The target is toxin CcdB from an unclassified Endozoicomonas: MSQFDVCLNTADNADKYPYIVVLQSSLIQFDDQSVVAPLSRSNRYKKALQVCPQTVVDDEEWMLVIPQLAAIPNHFIGKKVASMQEQRSNIISAIDRLFTGIG

The starting nanobody, numbered sequentially along the chain, is: QVQLQESGGGLVQPGGSLRLSCAASGFTIRSYWMYWVRQAPEKGLEWVSTIESKSGTTYYKDSVKGRFTVSRDNAKNTLYLQMNSLKPEDAAQYYCARLALDFDGFSYEIHRGQGTQVTVSS

Modelled complex:
């Protein structure tokens, strides 16, 4: 499991949020947990693309909903199915905007 | 209503075997990732084993690999943990579990039953 891995959501809300993305750096480990955020296809997030970077998974467009982050135990993060590493700059900018408002 | 009921614990000697069962109701066990976790006195919950939804691919904590086997019977809606070559460090309350995740509340919960006690030696 590495930062920006797109993983299966193993939780009970997987019908709504089938994928989660690891936001936490592998260099930072706290209490065997990682901060993740969900992928969503909801149009409500298209008005907030500066904090919801886009990607493609299974030939469909998704938005990474940075504001809806959560820390979960590492063993409950599902199998990797894709990576958002190529969107690293956009994700880091979105995190900065969420917490600082700058951008 | 989601319910999980663990059973099959007991007292065994080192090197012995136990088979734990987890009867699920209120949901279809095959449709969810299911976990075995355990808790020794004055310790936190420790992950033991995972079985994936649908595919049934299994994963194990390193210290139990080769000794423990997770499986399920979809017709009985029941999860199992076969524990062989038990060691004193395996003594704990064992729970089957599934993950509940709430992005609106920024939180998770491990839904589990009452657990079943495994005691090894002494």
């Amino acid at each position: 499991m590495s930062q920006f891995d797109v993983c299966l959501n193993t939780a009970d809300n997987a019908d709504k949020y089938p994928y989660i993305v690891v936001l936490q750096s592998s260099l930072i480990q706290f209490d065997d947990q990682s901060v993740v955020a969900p992928l969503s296809r909801s149009n409500r997030y298209k008005k907030a693309l500066q904090v919801c970077p886009q990607t493609v998974v299974d030939d469909e467009e998704w938005m990474l909903v940075i504001p809806q982050l959560a820390a979960i135990p590492n063993h409950f993060i599902g199998k990797k199915v894709a990576s958002m590493q190529e969107q690293r700059s956009n994700i880091i900018s979105a995190i900065d905007r969420l917490f600082t408002g700058i951008g | 209503q989601v319910q999980l009921q663990e059973s099959g614990g007991g007292l065994v000697q080192p090197g012995g075997s136990l088979r734990l069962s987890c009867a699920a109701s209120g949901f279809t066990i095959r449709s969810y990732w299911m976990y075995w976790v355990r808790q020794a006195p004055e310790k936190g919950l420790e992950w033991v084993s995972t079985i994936e939804s649908k595919s049934g691919t299994t994963y194990y904590k390193d210290s139990v690999k080769g000794r423990f086997t997770v499986s399920r019977d979809n017709a009985k809606n029941t999860l199992y943990l076969q524990m062989n070559s038990l060691k004193p460090e395996d003594a704990a309350q064992y729970y089957c579990a599934r993950l509940a995740l709430d992005f609106d509340g920024f939180s998770y919960e491990i839904h589990r039953g009452q657990g079943t006690q495994v005691t090894v030696s002494s």

All structures and effects on binding described here come from computation, not from experiment.

The first variant, F106V in the nanobody's CDR3, ranks far worse than the starting design. Phe106 rests against the target's Gln68, whereas with valine the complex cannot be modelled reliably. A side chain that branches close to the backbone may suit this part of the loop poorly. The starting design remains the current lead.

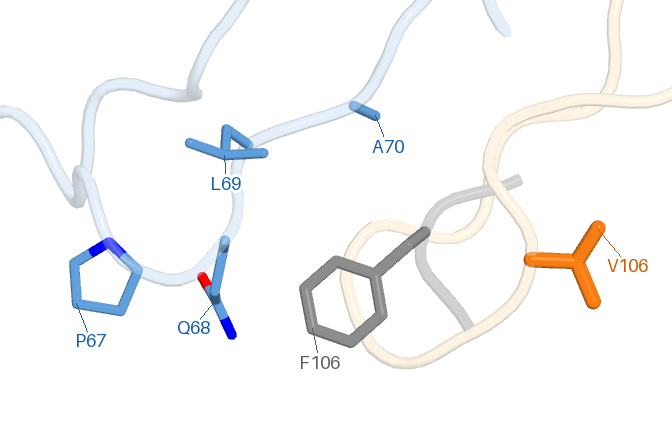
F106V is shown with the old side chain in gray, the new one in orange and target residues Pro67, Gln68, Leu69 and Ala70 in blue. The close-ups each come from a single predicted structure, whose polar contacts are dashed; the text counts only contacts that most of the models share.

With W33A in CDR1, predicted affinity falls sharply. Trp33 lies across the target's Leu8, Thr10 and Gly78, a surface that alanine's methyl group is probably too small to cover. The variant has no dependable binding mode.

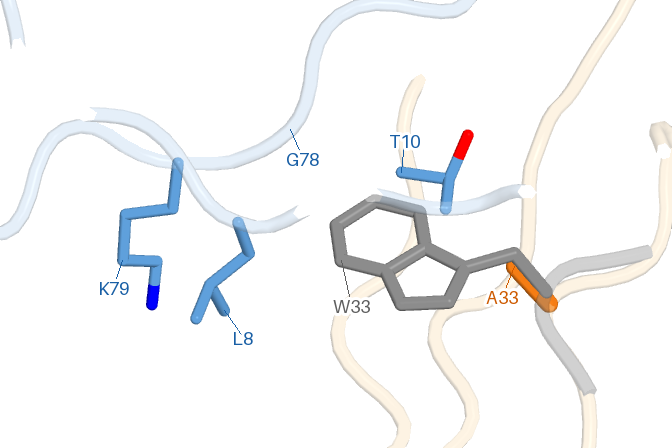
W33A is overlaid on the earlier pose, beside target residues Leu8, Thr10 and Gly78.

F103G in CDR3 is predicted to be highly deleterious. The phenyl ring sits among the target's Tyr17, Ile20, Pro38, Gln68 and Ala70. Glycine would leave this largely nonpolar site empty and could loosen the loop, and the nanobody's placement becomes uncertain.

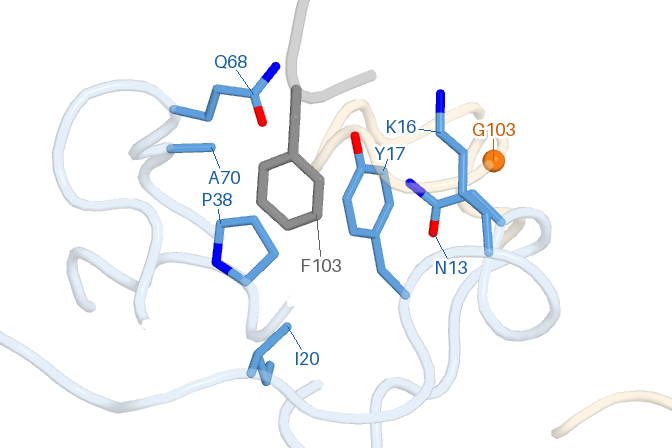
F103G is overlaid on the earlier pose, among target residues Tyr17, Ile20, Pro38, Gln68 and Ala70.

Predicted binding is improved by L101I, also in CDR3. Both isomers touch the target's Ala11 and Ile72 and make a backbone hydrogen bond to its Asn13, although isoleucine gives up the one to Asp12. The contacts do not explain the gain, which may reflect a better-fitting shape. This variant becomes the current lead.

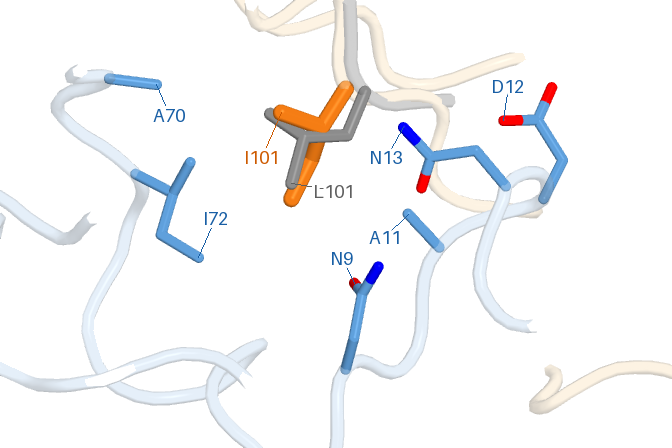
L101I is shown with target residues Ala11, Asp12, Asn13 and Ile72.

Adding F106G is predicted to be beneficial. In the current lead, Phe106 only grazes the target's Pro67, Leu69 and Ala70. Glycine still brushes Leu69 and Ala70, while the binder's Phe103 loses its contact with Ala70. Since valine fares badly here, the gain may come from glycine's backbone freedom more than from shedding the ring. F106G is carried forward with L101I.

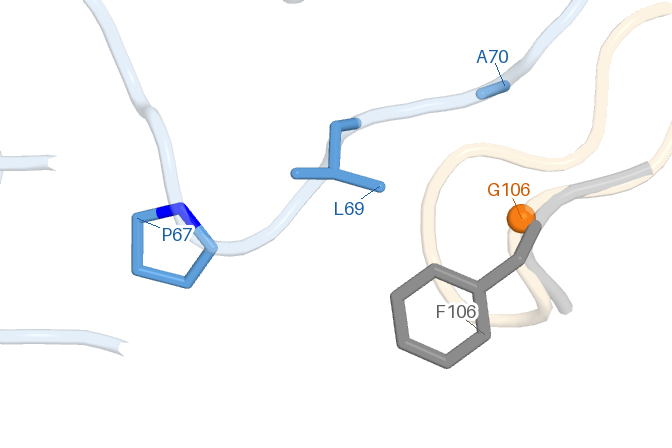
F106G is shown near target residues Pro67, Leu69 and Ala70.

Further along CDR3, I110T ranks far below the current lead. Ile110 leans on the target's Phe76, and the threonine variant yields no trustworthy complex. Threonine keeps the branching but is shorter and carries a hydroxyl, which probably makes it a poor partner for a phenyl ring.

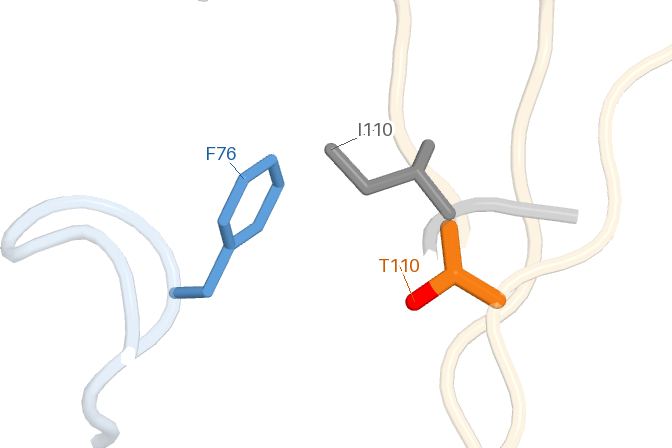
I110T is overlaid on the earlier pose, next to the target's Phe76.

The CDR3 mutation L99Y is predicted to be severely damaging. Tyrosine keeps leucine's contacts with the target's Ala11 and Phe76 and the backbone hydrogen bond to Asp12. It adds packing against Thr10 and hydrogen bonds to Thr10 and the Phe76 backbone. Elsewhere, the binder's Arg98 and Tyr108 reach the target's Asp12 and Phe76, respectively, while its Trp33 leaves the target's Gly78. These mostly added contacts do not account for the result, though the larger ring may strain the fit.

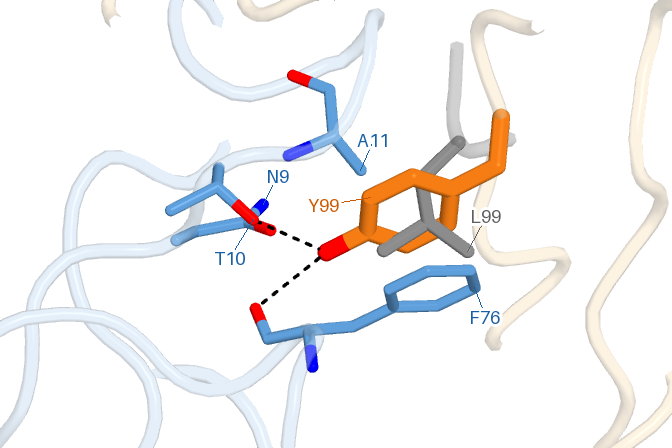
L99Y is shown with target residues Asn9, Thr10, Ala11 and Phe76.

When W33A is made on the lead carrying Ile101 and Gly106, predicted binding is greatly reduced. Tryptophan here touches the target's Thr10 and Gly78, but alanine reaches only Thr10. The binder's Phe103 regains the target's Ala70, apparently too little to offset the loss of the broad indole ring.

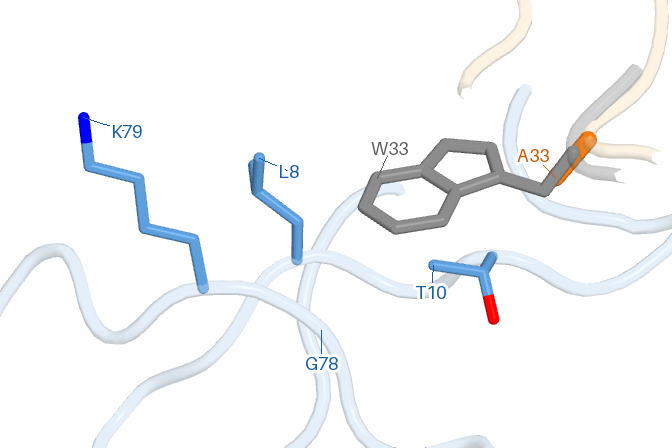
W33A is shown with target residues Leu8, Thr10, Gly78 and Lys79.

Predicted affinity falls steeply with Y35L in CDR1. Tyr35 hydrogen-bonds to the target's Thr10 and lies against its Phe76. Leucine offers neither a polar group nor an aromatic ring, which may be why no convincing bound arrangement emerges.

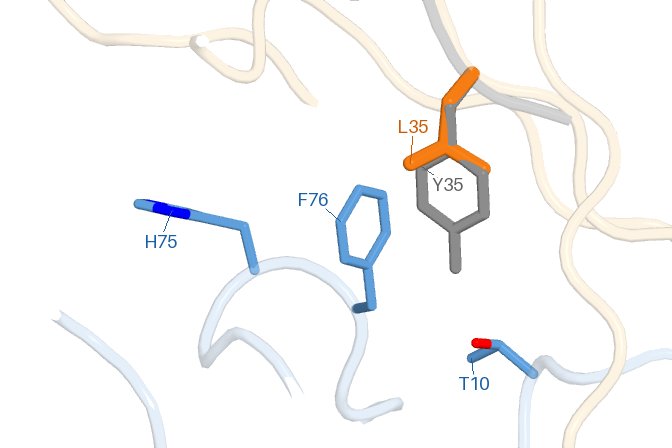
Y35L is overlaid on the earlier pose, near target residues Thr10, His75 and Phe76.

Y35H, at the same position, is predicted to be roughly neutral. Histidine stays against the target's Phe76 and hydrogen-bonds to the backbone of Thr10. The binder's Arg98 and Phe103 pick up the target's Asp12 and Ala70, respectively, and its Trp33 loses the target's Gly78. Set beside leucine, this suggests that the position needs a flat ring able to form a hydrogen bond. The current lead keeps Tyr35.

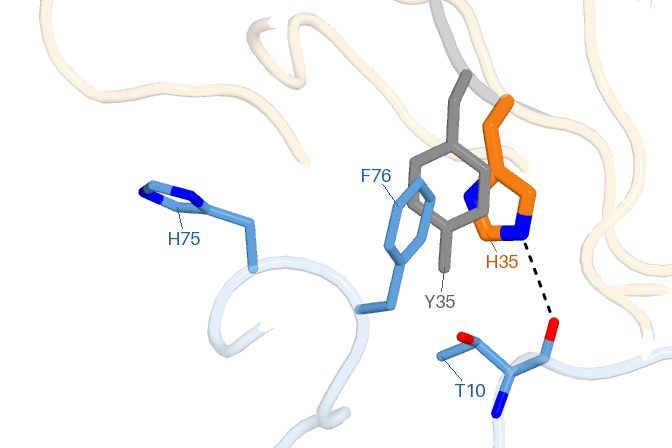
Y35H is shown with target residues Thr10, His75 and Phe76.

In CDR2, Y59F ranks much worse. Neither tyrosine nor phenylalanine makes a consistent contact with the target, so the interface offers no explanation. The hydroxyl might help to support the nanobody's own structure.

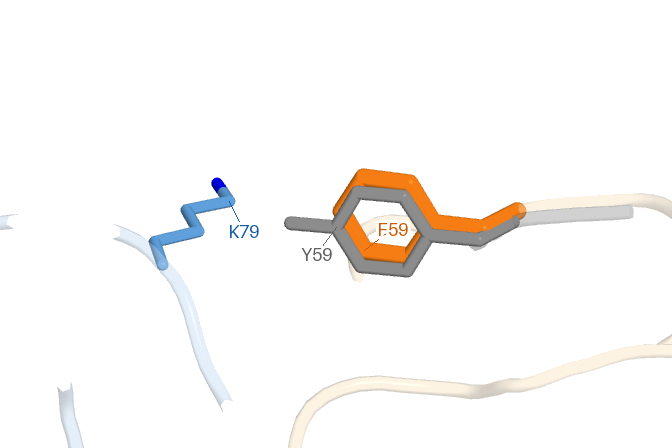
Y59F is shown with the target's Lys79.

For Y108F in CDR3, predicted binding is strongly reduced. The ring still lies on the target's Ile72 and Pro73, but the hydrogen bond to its Gln33 is gone. The two residues differ only by a hydroxyl, so that group appears to matter, whether through this bond or by suiting partly polar surroundings.

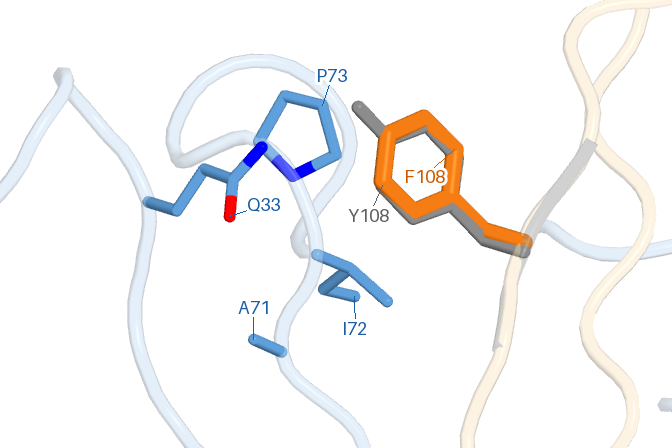
Y108F is shown with target residues Gln33, Ile72 and Pro73.

F103K is predicted to be very damaging. In the current lead, Phe103 nestles among the target's Tyr17, Ile20, Pro38 and Gln68, whereas the lysine variant cannot be placed with confidence. Burying a flexible, charged chain in this mostly hydrophobic site is likely to be costly.

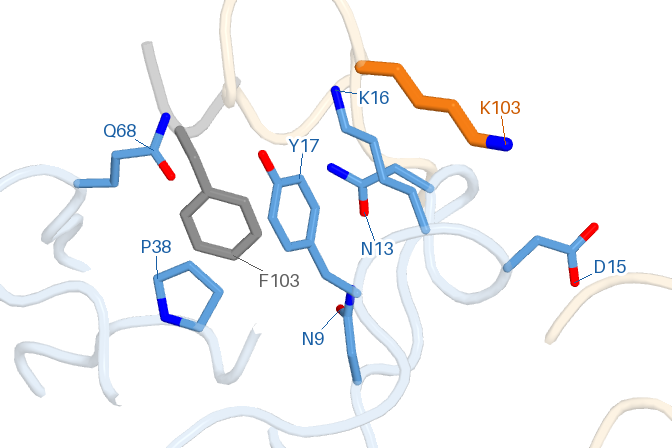
F103K is overlaid on the earlier pose, with target residues including Tyr17, Pro38 and Gln68.

With Y108Q, predicted affinity falls by a wide margin, and the bound geometry is unresolved. Glutamine can form hydrogen bonds, as tyrosine does with the target's Gln33, but has no ring to lay over Ile72 and Pro73. Together with Y108F, this suggests that both the ring and its hydroxyl count.

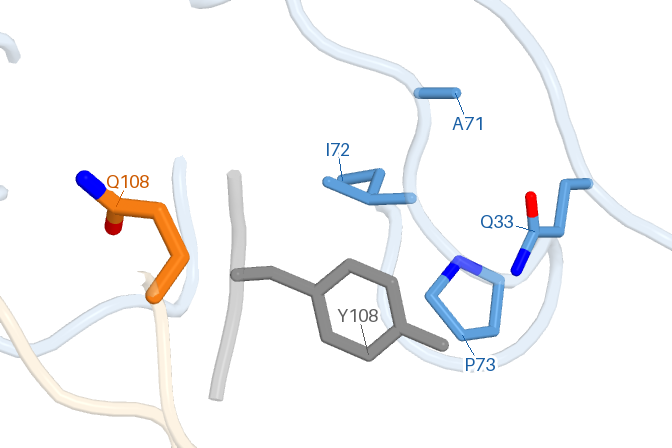
Y108Q is overlaid on the earlier pose, beside target residues Gln33, Ile72 and Pro73.

The F103L variant ranks far worse than the current lead. Its model is too uncertain to show whether any of phenylalanine's contacts with the target's Tyr17, Ile20, Pro38 and Gln68 survive. With glycine, lysine and leucine all disfavored, the site seems to need the size and flatness of a ring as well as nonpolar character.

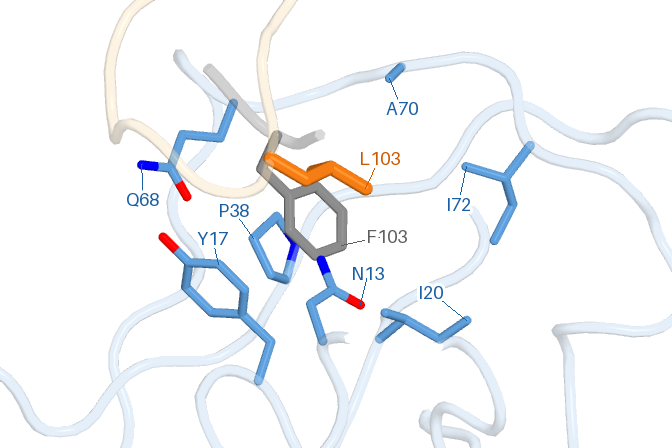
F103L is shown among target residues Tyr17, Ile20, Pro38, Gln68 and Ala70.

Back in CDR1, W33N is predicted to be strongly deleterious. Tryptophan's contacts with the target's Thr10 and Gly78 give way to a poorly defined complex. Like alanine, the small, polar asparagine probably cannot replace the indole's surface.

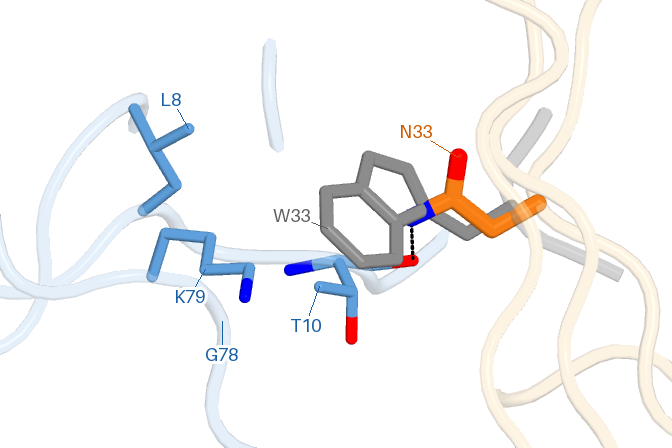
W33N is shown with target residues Leu8, Thr10, Gly78 and Lys79.

With I110L in CDR3, predicted affinity rises. Leucine meets the target's Phe76, as isoleucine does. The binder's Arg98 and Phe103 gain contacts with the target's Asp12 and Ala70, respectively, while its Leu99 leaves Phe76 and its Tyr108 loses the hydrogen bond to the target's Gln33. Unlike threonine, leucine stays fully nonpolar, and its shape may let the loop settle more comfortably. The result also suggests that the Gln33 bond alone does not explain the value of Tyr108. The mutation is kept.

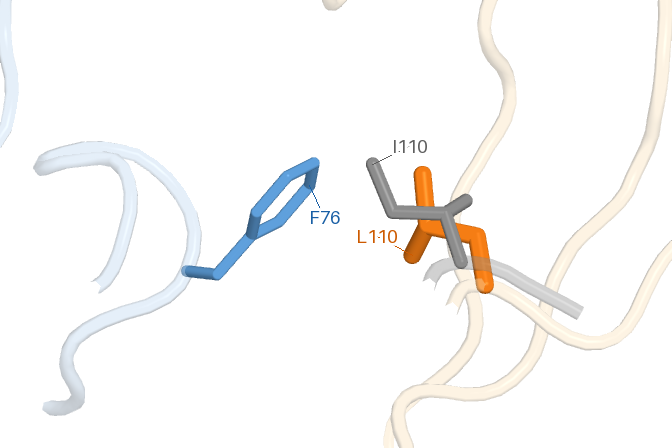
I110L is shown next to the target's Phe76.

The best design overall combines L101I, F106G and I110L, ranks far better than the start and has a confidently predicted interface: QVQLQESGGGLVQPGGSLRLSCAASGFTIRSYWMYWVRQAPEKGLEWVSTIESKSGTTYYKDSVKGRFTVSRDNAKNTLYLQMNSLKPEDAAQYYCARLAIDFDGGSYELHRGQGTQVTVSS

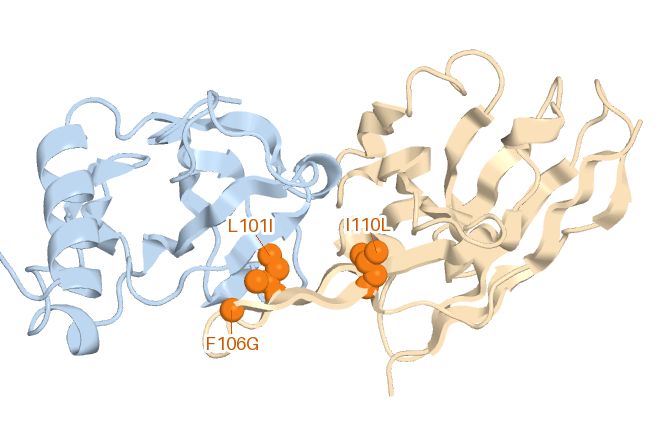
The final complex is shown with the target in pale blue, the binder in pale orange and the side chains changed by L101I, F106G and I110L as orange spheres.

Against this target, the predictions favor a binder built around aromatic side chains. Phe103 fills the site formed by the target's Tyr17, Ile20, Pro38, Gln68 and Ala70, Trp33 covers the target's Thr10, and Tyr108 lies on its Ile72 and Pro73. Position 35 calls for a hydrogen-bonding ring, tyrosine or histidine, between the target's Thr10 and Phe76. Aliphatic residues are preferred at the other CDR3 packing positions tested: Leu99 against the target's Ala11, Ile101 against Ala11 and Ile72, and Leu110 against Phe76. Glycine does best at position 106, where it makes little contact.

The final model also has backbone hydrogen bonds from binder positions 99 and 101 to the target's Asp12 and Asn13. The binder's Glu52 and Arg98 form salt bridges with the target's Lys79 and Asp12, its Asp104 hydrogen-bonds to Gln68, and its Tyr32 and Trp47 touch Asp12 and His75, although no variant tests these side chains.

The predictions argue against replacing the binder's rings at 33, 35, 103 or 108 with nonaromatic residues, and against removing the hydroxyl from Tyr59 or Tyr108. They also disfavor threonine at 110, valine at 106 and tyrosine at 99, where extra contacts do not bring better predicted binding.